User: The target is prophage integrase IntS.

Target sequence: MLTDAQCRAAKPREGIYRLNDYKGLYLEIKPNGIKAWRYRFKLNDKASWFALGDYPSVTLGEAREKCEAARKLVREGINPVQNRQIERIKREQDSANTFEAIAKEWLALKDWEEVTKKRRLDMLERVVFPSIGKLPVRQITPAHVLDILNKTVKRGAPTVAAEAKRTMSGVFEHAVATLRADTDPVWPVRKALPPNKTQHKRALSAEEVGQLLNDFDGHGGNFQTIKAFQLMWLTLSRPNESVQAEWVEFDLEKGLWTIPARRMKARREHVVPLPTQAVELLKAMHPITGHTKFVFPNRDDRQRPMADGKRPAIPI

Starting minibinder: SREDEEIERKFQALKRDFRDMYIEFYDWMKDNGFSDDDLRALKRAYEKAMKKLEERHRERMRRRRENN

The predicted pose of the binder on its target:
């Protein structure tokens, strides 16, 4: 049996040589001075070597423990070299099974209209993926889930938090059903949100849209923010389109908003018919900001929009 | 009734659509460095509008049931 002193004192020679320890464990000394632990085993009448790491990073005691584990595999008829390769492949597959990848696969399998799938994906991209999208699903914990739900509730969106909870649970259930995860990490925290007693859902008329906008009238120092949101809602535009709107883009007599191609994600001009309420909103804004380029100018620099969407707004 | 069910379906879709646009704008504001005061103001306006919308809907449905 080897001693640590013998392992430490072993010097390189012109060729590779080995010092025998016990039960098939060897210390291999290379000409370059590297000392490597090797296990010699025989399986199906073929003798092979199994690497156990390098001395002194792997100590003599640790090498003996690793050797005994490998000997157990060989007694069971399992090739330890092949077993290590299989385990590495499994770890690589687990790393590729990210929450985002599984979520997109799950959405593709749903029997939903494409607009519904797109809306759900947009919610995931905004609410869920920033925290866990690139994590392997097996590594996502109830704590990750709870943090997402609490942040969403804190910013005033409890209904979105409930939707995110249901969606995450559906994705994890799919991962469990396809053997890519062991458990649903949403389950332990499923009651962390207030109860949501949702009834049936259906769309209502444009009259109720108008009433909702009358109720959404804010006061105080956030007037432009509220009006920018109202314009977005009335025109079904995106935040950047509304917030960066320029007065020259509007023909209030014809009730048309022409968004130039340079401002559109699709890079094509987009003509938006303005409902009467949007025209009224813009006419009310015109005495306030009509002398500037933007409907909603920046407080500190009226030659810029309230926010440009490419960089965070500068704190005042 | 079937009319009541359709009205309820349309109401729930309106709530969902308004909520989704609110969340989109709220998140955009946060990504663009708007203050906590700005965020709170939008949240209060949204909650007030949603509460009034729900109250009007409940009253409409109550009146329809009483007339039925």
């Amino acid at each position: 049996m080897l001693t640590d002193a013998q392992c430490r004192a072993a010097k390189p020679r012109e060729g590779i040589y080995r010092l025998n320890d016990y039960k098939g464990l060897y210390l291999e000394i290379k000409p370059n001075g590297i000392k490597a632990w090797r296990y010699r085993f025989k399986l199906n009448d073929k003798a092979s070597w199994f690497a156990l790491g390098d001395y002194p990073s792997v100590t003599l005691g640790e090498a003996r423990e690793k050797c005994e584990a490998a000997r157990k595999l060989v007694r069971e008829g399992i090739n330890p070299v092949q077993n290590r390769q299989i385990e590495r492949i499994k770890r690589e597959q687990d790393s590729a099974n990210t929450f985002e990848a599984i979520a997109k696969e799950w959405l593709a399998l749903k029997d939903w209209e494409e607009v519904t799938k797109k809306r759900r994906l947009d919610m995931l991209e905004r609410v869920v993926f920033p925290s866990i999208g690139k994590l392997p699903v097996r590594q996502i914990t109830p704590a990750h889930v709870l943090d997402i739900l609490n942040k969403t509730v804190k910013r005033g969106a409890p209904t979105v938090a409930a939707e995110a909870k249901r969606t995450m649970s559906g994705v994890f259930e799919h991962a469990v059903a396809t053997l890519r995860a062991d458990t649903d990490p949403v389950w332990p925290v499923r009651k962390a949100l207030p109860p949501n007693k949702t009834q049936h859902k259906r769309a209502l008329s444009a009259e109720e849209v108008g009433q909702l906008l009358n109720d959404f009238d804010g006061h105080g120092g956030n007037f432009q923010t509220i009006k920018a949101f109202q314009l977005m809602w009335l025109t079904l535009s995106r935040p950047n389109e509304s917030v960066q709107a320029e007065w020259v883009e509007f023909d209030l007599e014809k009730g048309l908003w022409t968004i130039p191609a340079r401002r559109m994600k699709a890079r094509r001009e987009h003509v938006v018919p303005l409902p009467t309420q949007a025209v009224e909103l813009l006419k009310a804004m015109h005495p306030i900001t009509g002398h500037t380029k933007f409907v909603f100018p920046n407080r500190d620099d009226r030659q810029r929009p309230m926010a440009d969407g490419k960089r965070p707004a500068i704190p005042i | 009734s079937r009319e009541d069910e359709e009205i309820e379906r349309k109401f729930q879709a309106l709530k969902r659509d308004f909520r989704d646009m609110y969340i989109e704008f709220y998140d955009w504001m946060k990504d663009n460095g708007f203050s906590d005061d700005d965020l709170r103001a939008l949240k209060r306006a949204y909650e007030k509008a949603m509460k009034k919308l729900e109250e009007r809907h409940r009253e409409r449905m109550r009146r329809r049931r009483e007339n039925n």

Expert: All structures here, and all verdicts on whether a swap helps, harms or preserves binding, are computed rather than measured.

User: What do W28Y and D31E do to the binder?

Expert: This mutant ranks better and becomes the parent sequence. In the binder's first helix, Tyr28 keeps tryptophan's contacts with target Pro239, Asn240 and Val243, but loses Ala307 and the hydrogen bond to Asn240. Glu31 has no lasting partner. The binder shifts, and its Asp38 gains a hydrogen bond to target Thr225. The smaller ring may allow better seating, though neither swap is tested alone.

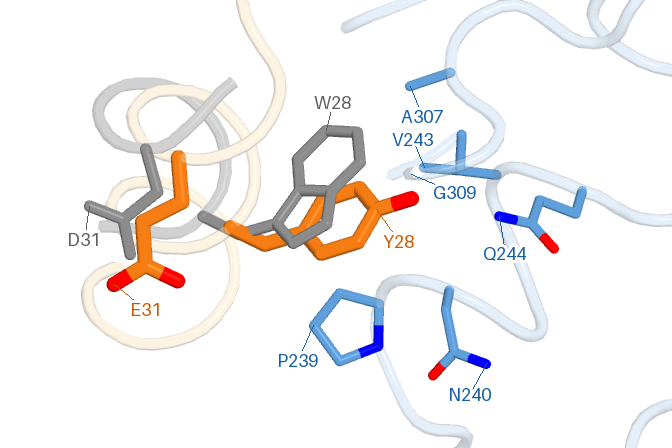
W28Y and D31E near target Pro239, Asn240 and Val243, with old side chains gray, new ones orange and target residues blue. The close-ups each come from a single predicted structure, whose polar contacts are dashed; the text goes by what most predictions agree on, which may be fewer bonds.

User: How about D17S with F25D?

Expert: The ranking is about the same, so the parent sequence stays. Binder position 17 only grazes the target either way. Phe25, in the first helix, lies against target Ala228, Phe229, Met232, Pro239 and Val243. Aspartate keeps only Phe229 but hydrogen-bonds to target Trp233, while binder Tyr28 and Met29 move onto Phe229. That rearrangement may compensate for the missing ring.

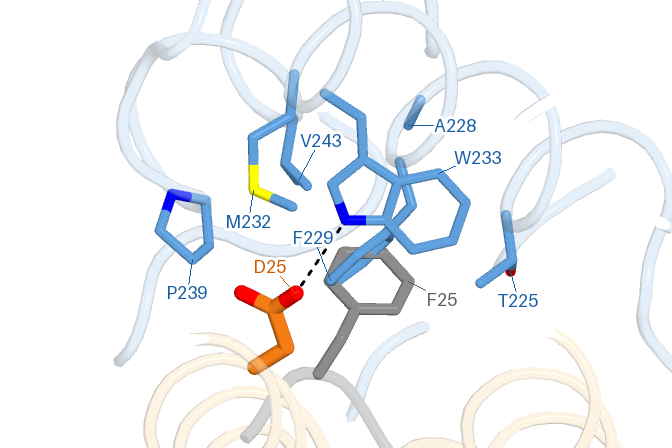
F25D beside target Phe229, Met232 and Trp233.

User: And Y22L, N32L and A49N?

Expert: Together they rank worse and are dropped. Binder Leu22 retains target Phe229 but loses tyrosine's contact with Val115, and position 32 stays peripheral. In the second helix, Asn49 puts a polar amide against target Leu212 and Phe216, both of which binder Phe18 loses. A poorer match to this nonpolar patch could explain the decline.

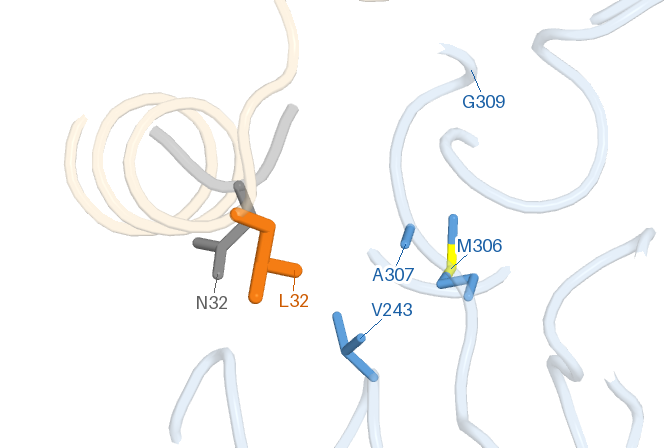
N32L near target Met306, Ala307 and Gly309.

User: What happens with F18L and E24A?

Expert: The mutant ranks far worse, leaving the parent sequence unchanged. Phe18, in the binder's first helix, spans target Leu212, Phe216, Phe229 and Trp233, whereas leucine reaches only Trp233. The short Ala24 also gives up most of glutamate's contact with target Pro239. Both swaps thin the interface, so either could contribute.

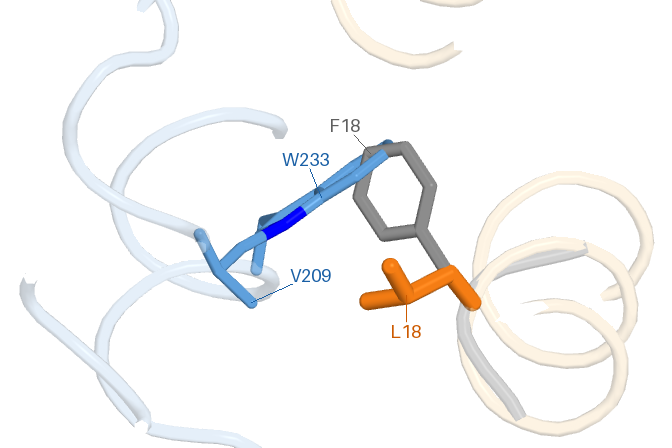
F18L near target Val209 and Trp233, with the old binder overlaid on the new pose.

User: What about L14W and F18Q?

Expert: That pair ranks worse and is discarded. Binder Leu14 contacts target Leu204, Leu212 and Trp233, but the bulkier tryptophan keeps just Leu204. Gln18 rests against target Trp233 and hydrogen-bonds to it, while losing phenylalanine's other partners. The new bond apparently does not repay the lost hydrophobic contact.

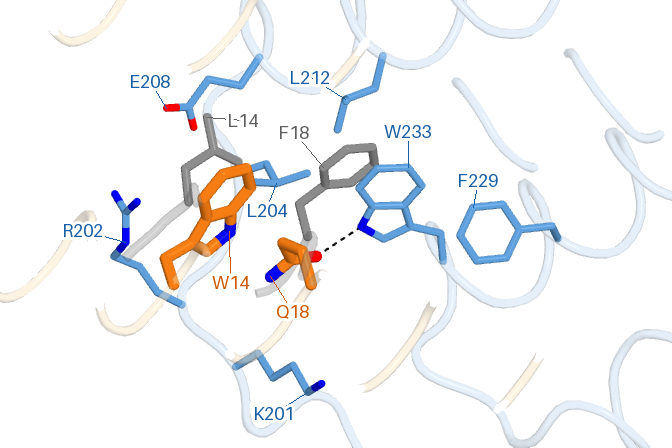
L14W and F18Q with target Leu204, Leu212, Phe229 and Trp233.

User: How do F25L and D38Y fare?

Expert: They rank far worse, and neither is kept. In the parent sequence, Phe25 fills the hydrophobic patch around target Met232, and Asp38 hydrogen-bonds to target Asn222 and Thr225. The mutant cannot be placed reliably, so there are no new contacts to explain the result.

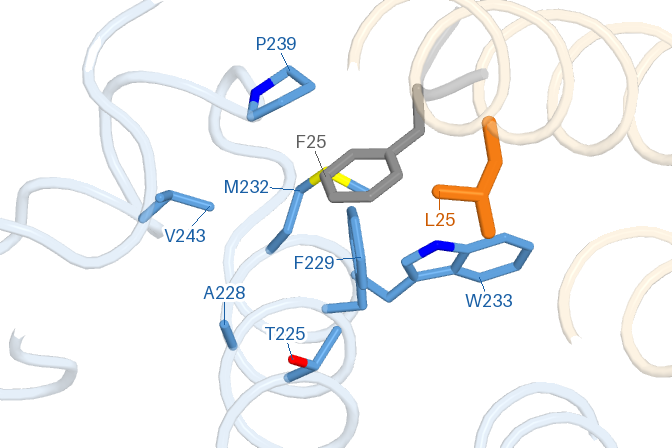
F25L with target Ala228, Phe229, Met232 and Val243.

User: Suppose the swaps are F18M, M21Y and K30H.

Expert: This mutant ranks far worse and is set aside. Binder Met18 holds only target Trp233. Tyr21 keeps methionine's contacts with target Met232, Trp233 and Leu236 but loses Phe229, and His30 lacks lysine's salt bridge to target Asp111. With losses all along the first helix, no single swap can be blamed.

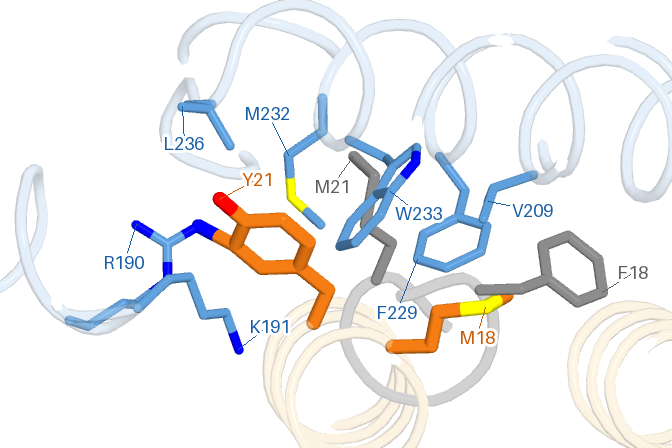
F18M and M21Y near target Phe229, Met232, Trp233 and Leu236.

User: What comes of F18L, E24D and R56E?

Expert: The combination ranks better, and all three swaps enter the parent sequence. The contacts do not explain why. Binder Leu18 keeps target Phe229 and Trp233 but loses Leu212 and Phe216, and Asp24 only brushes target Pro239. In the second helix, Glu56 gives up arginine's contact with target Gln211 and its salt bridge to Asp215. Since F18L also appears in a far worse mutant, its accompanying swaps seem to matter.

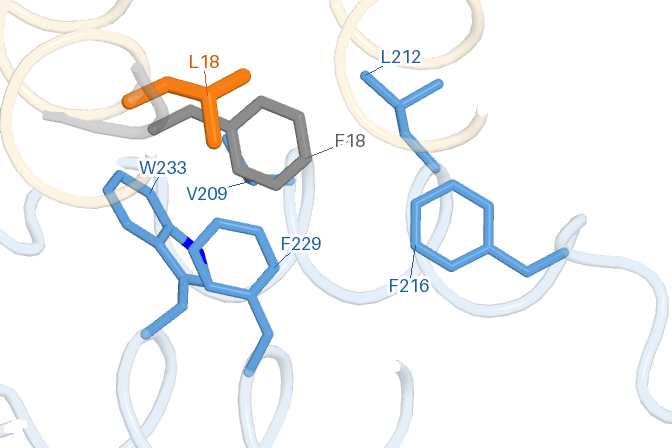
F18L among target Leu212, Phe216, Phe229 and Trp233.

User: And D20E with I23S?

Expert: The ranking hardly moves, and the parent sequence stands. Neither first-helix position makes a persistent target contact before or after, which probably explains why a longer acid and a small polar side chain are tolerated.

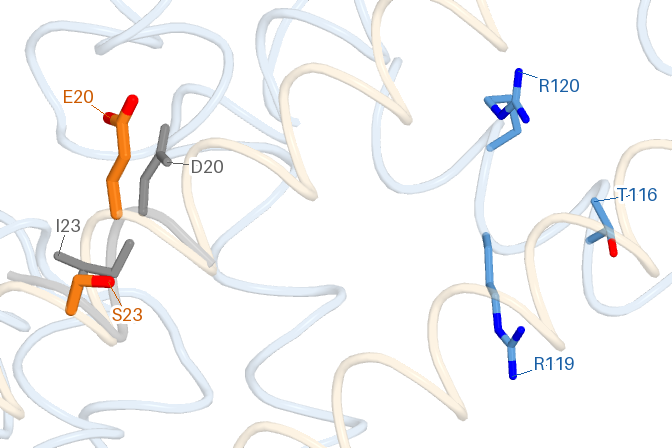
D20E and I23S with target Thr116, Arg119 and Arg120.

User: What do K10Q and L18F give?

Expert: They give a mutant that ranks better, and both carry forward. The restored Phe18 keeps target Phe229 and Trp233 and adds Val209, which binder Leu53 also reaches as the pose shifts. Gln10 skims target Lys201, where lysine had no regular partner. The ring plausibly fills this hydrophobic surface more fully than leucine, though Gln10 may contribute too.

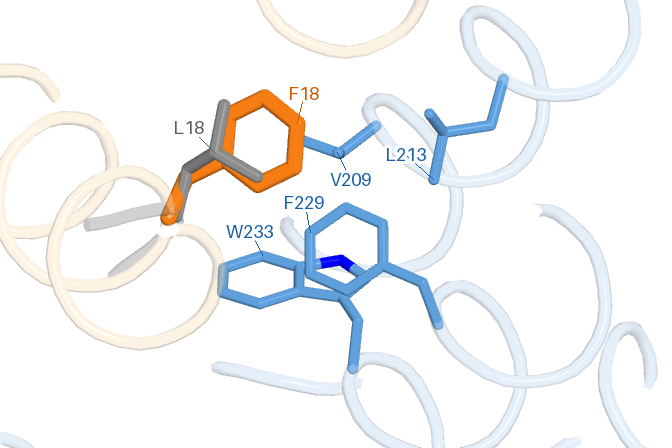
L18F with target Val209, Leu213, Phe229 and Trp233.

User: How about A13K, M29S and E56M?

Expert: This set ranks better and becomes the parent sequence. Binder Glu56 hardly reaches target Leu212, whereas methionine lies against both Leu204 and Leu212, a natural match for a flexible nonpolar chain. Lys13 has no stable partner, and Ser29 loses methionine's contact with target Thr225. Binder Ile7 settles onto target Arg202 and Ala203, and Gln10 onto Ala203. Met56 is a plausible contributor, but its effect is not isolated.

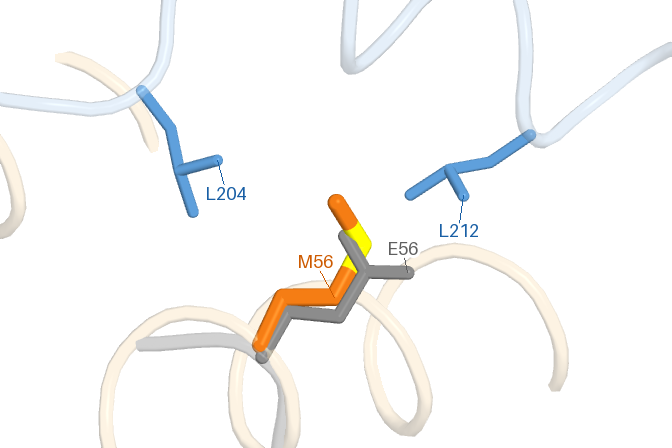
E56M beside target Leu204 and Leu212, with the old binder overlaid on the new pose.

User: What happens with D17A and M56R?

Expert: The pair ranks far worse and is dropped. Binder Ala17 loosens aspartate's contact with target Trp233. Arg56 leaves target Leu204 and Leu212 for Gln211 and a salt bridge to Asp215, and binder Ile7 comes off Arg202 and Ala203. The salt bridge may favor a less suitable pose, consistent with the earlier gain when Arg56 is replaced.

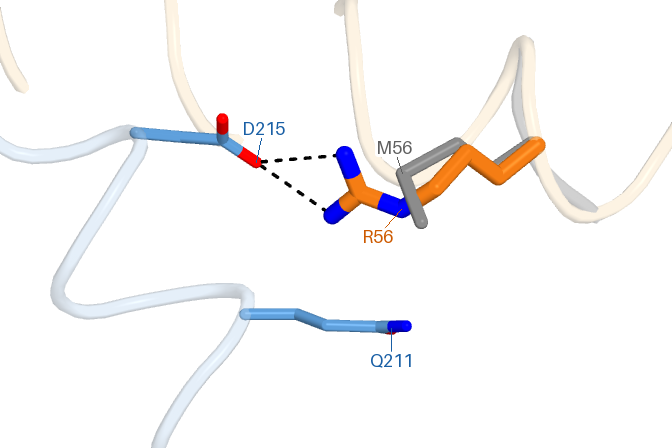
M56R near target Gln211 and Asp215, with the old binder overlaid on the new pose.

User: And D38E, A45L and A49T?

Expert: These rank worse, so the parent sequence stays. All lie in the binder's second helix. Glu38 trades aspartate's hydrogen bond to target Asn222 and salt bridge to Arg299 for a hydrogen bond to Thr225. Leu45 extends beyond target Ile226 to Leu213, Phe216 and Phe229, and Thr49 sits closer to Leu212 and Leu213. The added packing may not offset the lost polar contacts and binder Leu53's departure from target Leu204.

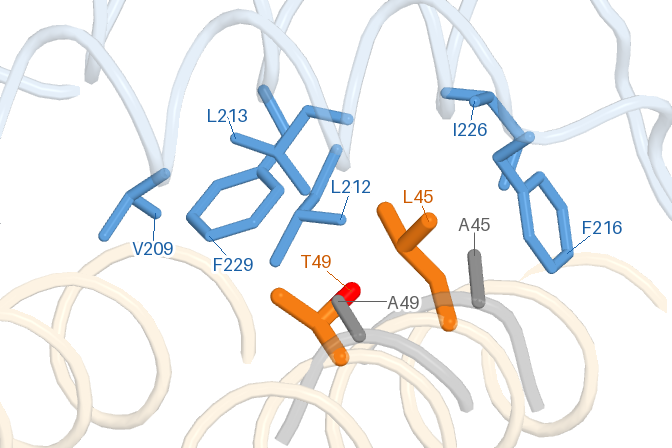
A45L and A49T with target Leu212, Leu213, Phe216 and Ile226.

User: How do A49I, R60H and N67E fare?

Expert: They rank far worse, and none is kept. Binder Arg60 hydrogen-bonds to the backbone of target Gln199 and Arg202, lies along His200 and Leu204, and forms a salt bridge with Glu208. The shorter histidine retains only Glu208. Glu67 loses asparagine's hydrogen bond to target Arg166, while Ile49 adds bulk against target Leu212, Asp215 and Phe216. Losing arginine's network is a likely part of the cost.

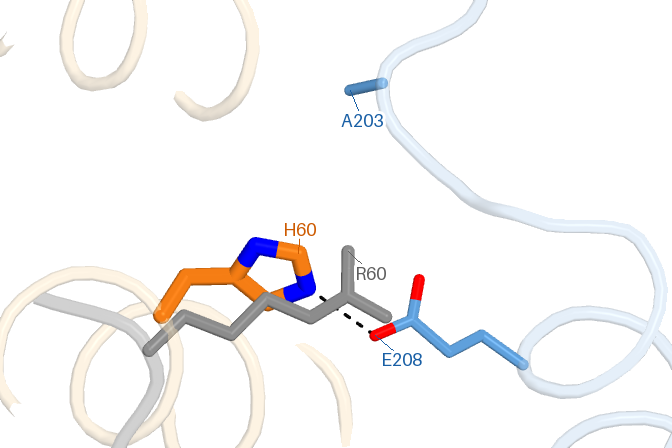
R60H near target Ala203 and Glu208, with the old binder overlaid on the new pose.

User: What about D24R, A45V and K48R?

Expert: This mutant ranks roughly level with the parent sequence and does not replace it. Binder position 24 stays at the fringe of target Met232 and Pro239 despite the charge reversal. Val45 keeps target Ile226, and both it and Arg48 reach Phe216, but binder Arg60 loses its salt bridge to Glu208. The gains and losses may cancel.

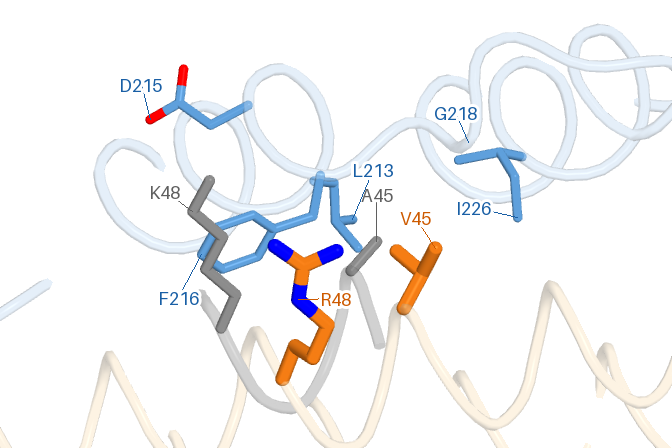
A45V and K48R beside target Asp215, Phe216 and Ile226.

User: Suppose the swaps are Q10E and F18L.

Expert: The result ranks far worse and is discarded. Binder Glu10 loses glutamine's contact with target Ala203. Leu18 keeps target Trp233 but gives up Val209, Leu213 and Phe229, and binder Ile7 and Phe11 lose contacts too. The pair seems to unseat the start of the first helix.

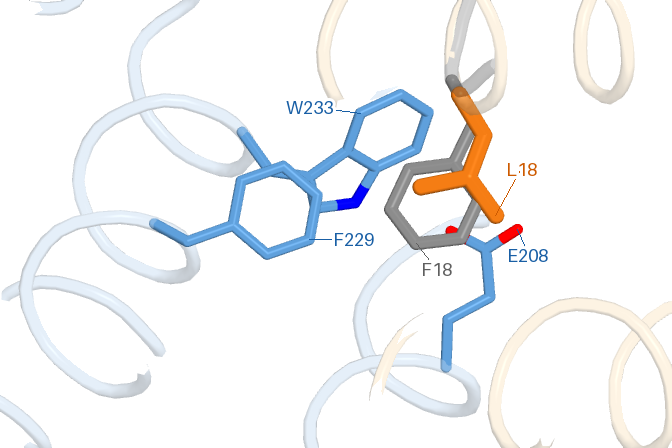
F18L near target Phe229 and Trp233, with the old binder overlaid on the new pose.

User: What do D24F, E31D and A45I do?

Expert: They rank far worse and are not adopted. In the parent sequence, Asp24 grazes target Met232 and Pro239, Glu31 has no consistent partner, and Ala45 sits against target Ile226. Added bulk could interfere, but the mutant's placement is too uncertain to show a cause.

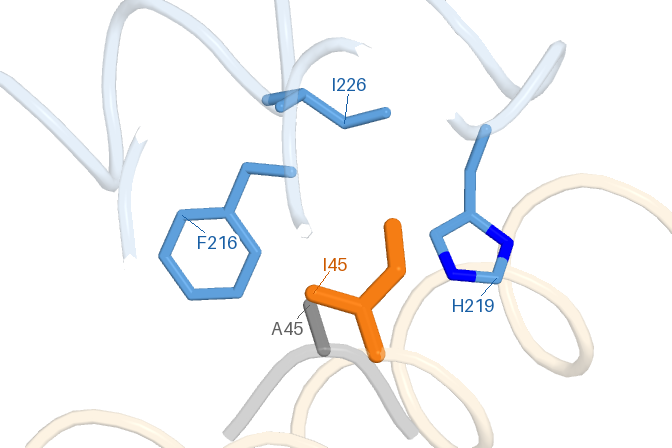
A45I with target Phe216, His219 and Ile226.

User: Which design is best overall?

Expert: The one carrying K10Q, A13K, E24D, W28Y, M29S, D31E and R56M, which ranks far better than the start and has a confidently predicted interface.

Final sequence: SREDEEIERQFQKLKRDFRDMYIDFYDYSKENGFSDDDLRALKRAYEKAMKKLEEMHRERMRRRRENN

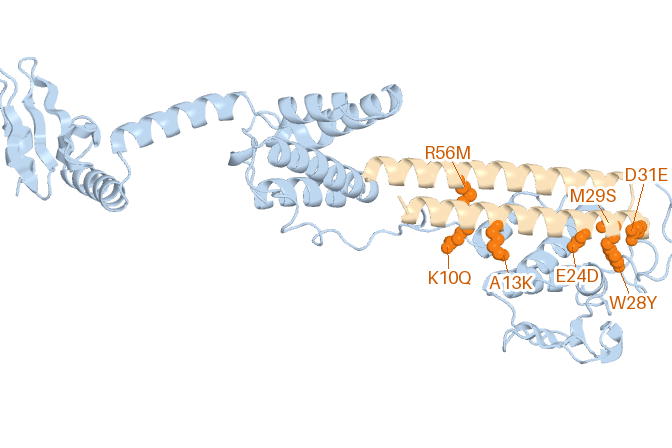
The final complex, with the target pale blue, the binder pale orange and side chains that differ from the start as orange spheres.

User: What does this target want from a binder?

Expert: The predictions favor a hydrophobic first-helix face, with binder Leu14, Phe18, Met21, Tyr22 and Phe25 covering the surface around target Val209, Phe229, Met232 and Trp233. Beside it, they favor Tyr28 against target Pro239 and Val243. On the second helix, they favor Asp38 for target Asn222 and Arg299, a nonpolar Met56 for Leu204 and Leu212, and a long, cationic Arg60 for Glu208 and the nearby backbone. Small side chains appear sufficient at binder positions 45 and 49, while 20 and 23 tolerate the swaps tried.

The predictions argue against arginine at 56, shortening Arg60, or adding bulk at 14, 21, 45 or 49, although Val45 is tolerated. Replacing Phe18 or Phe25 looks risky, yet one Leu18 mutant ranks better and the Asp25 mutant holds level. Every mutant combines swaps, so these preferences are inferences, and each is best weighed alongside how the whole binder shifts.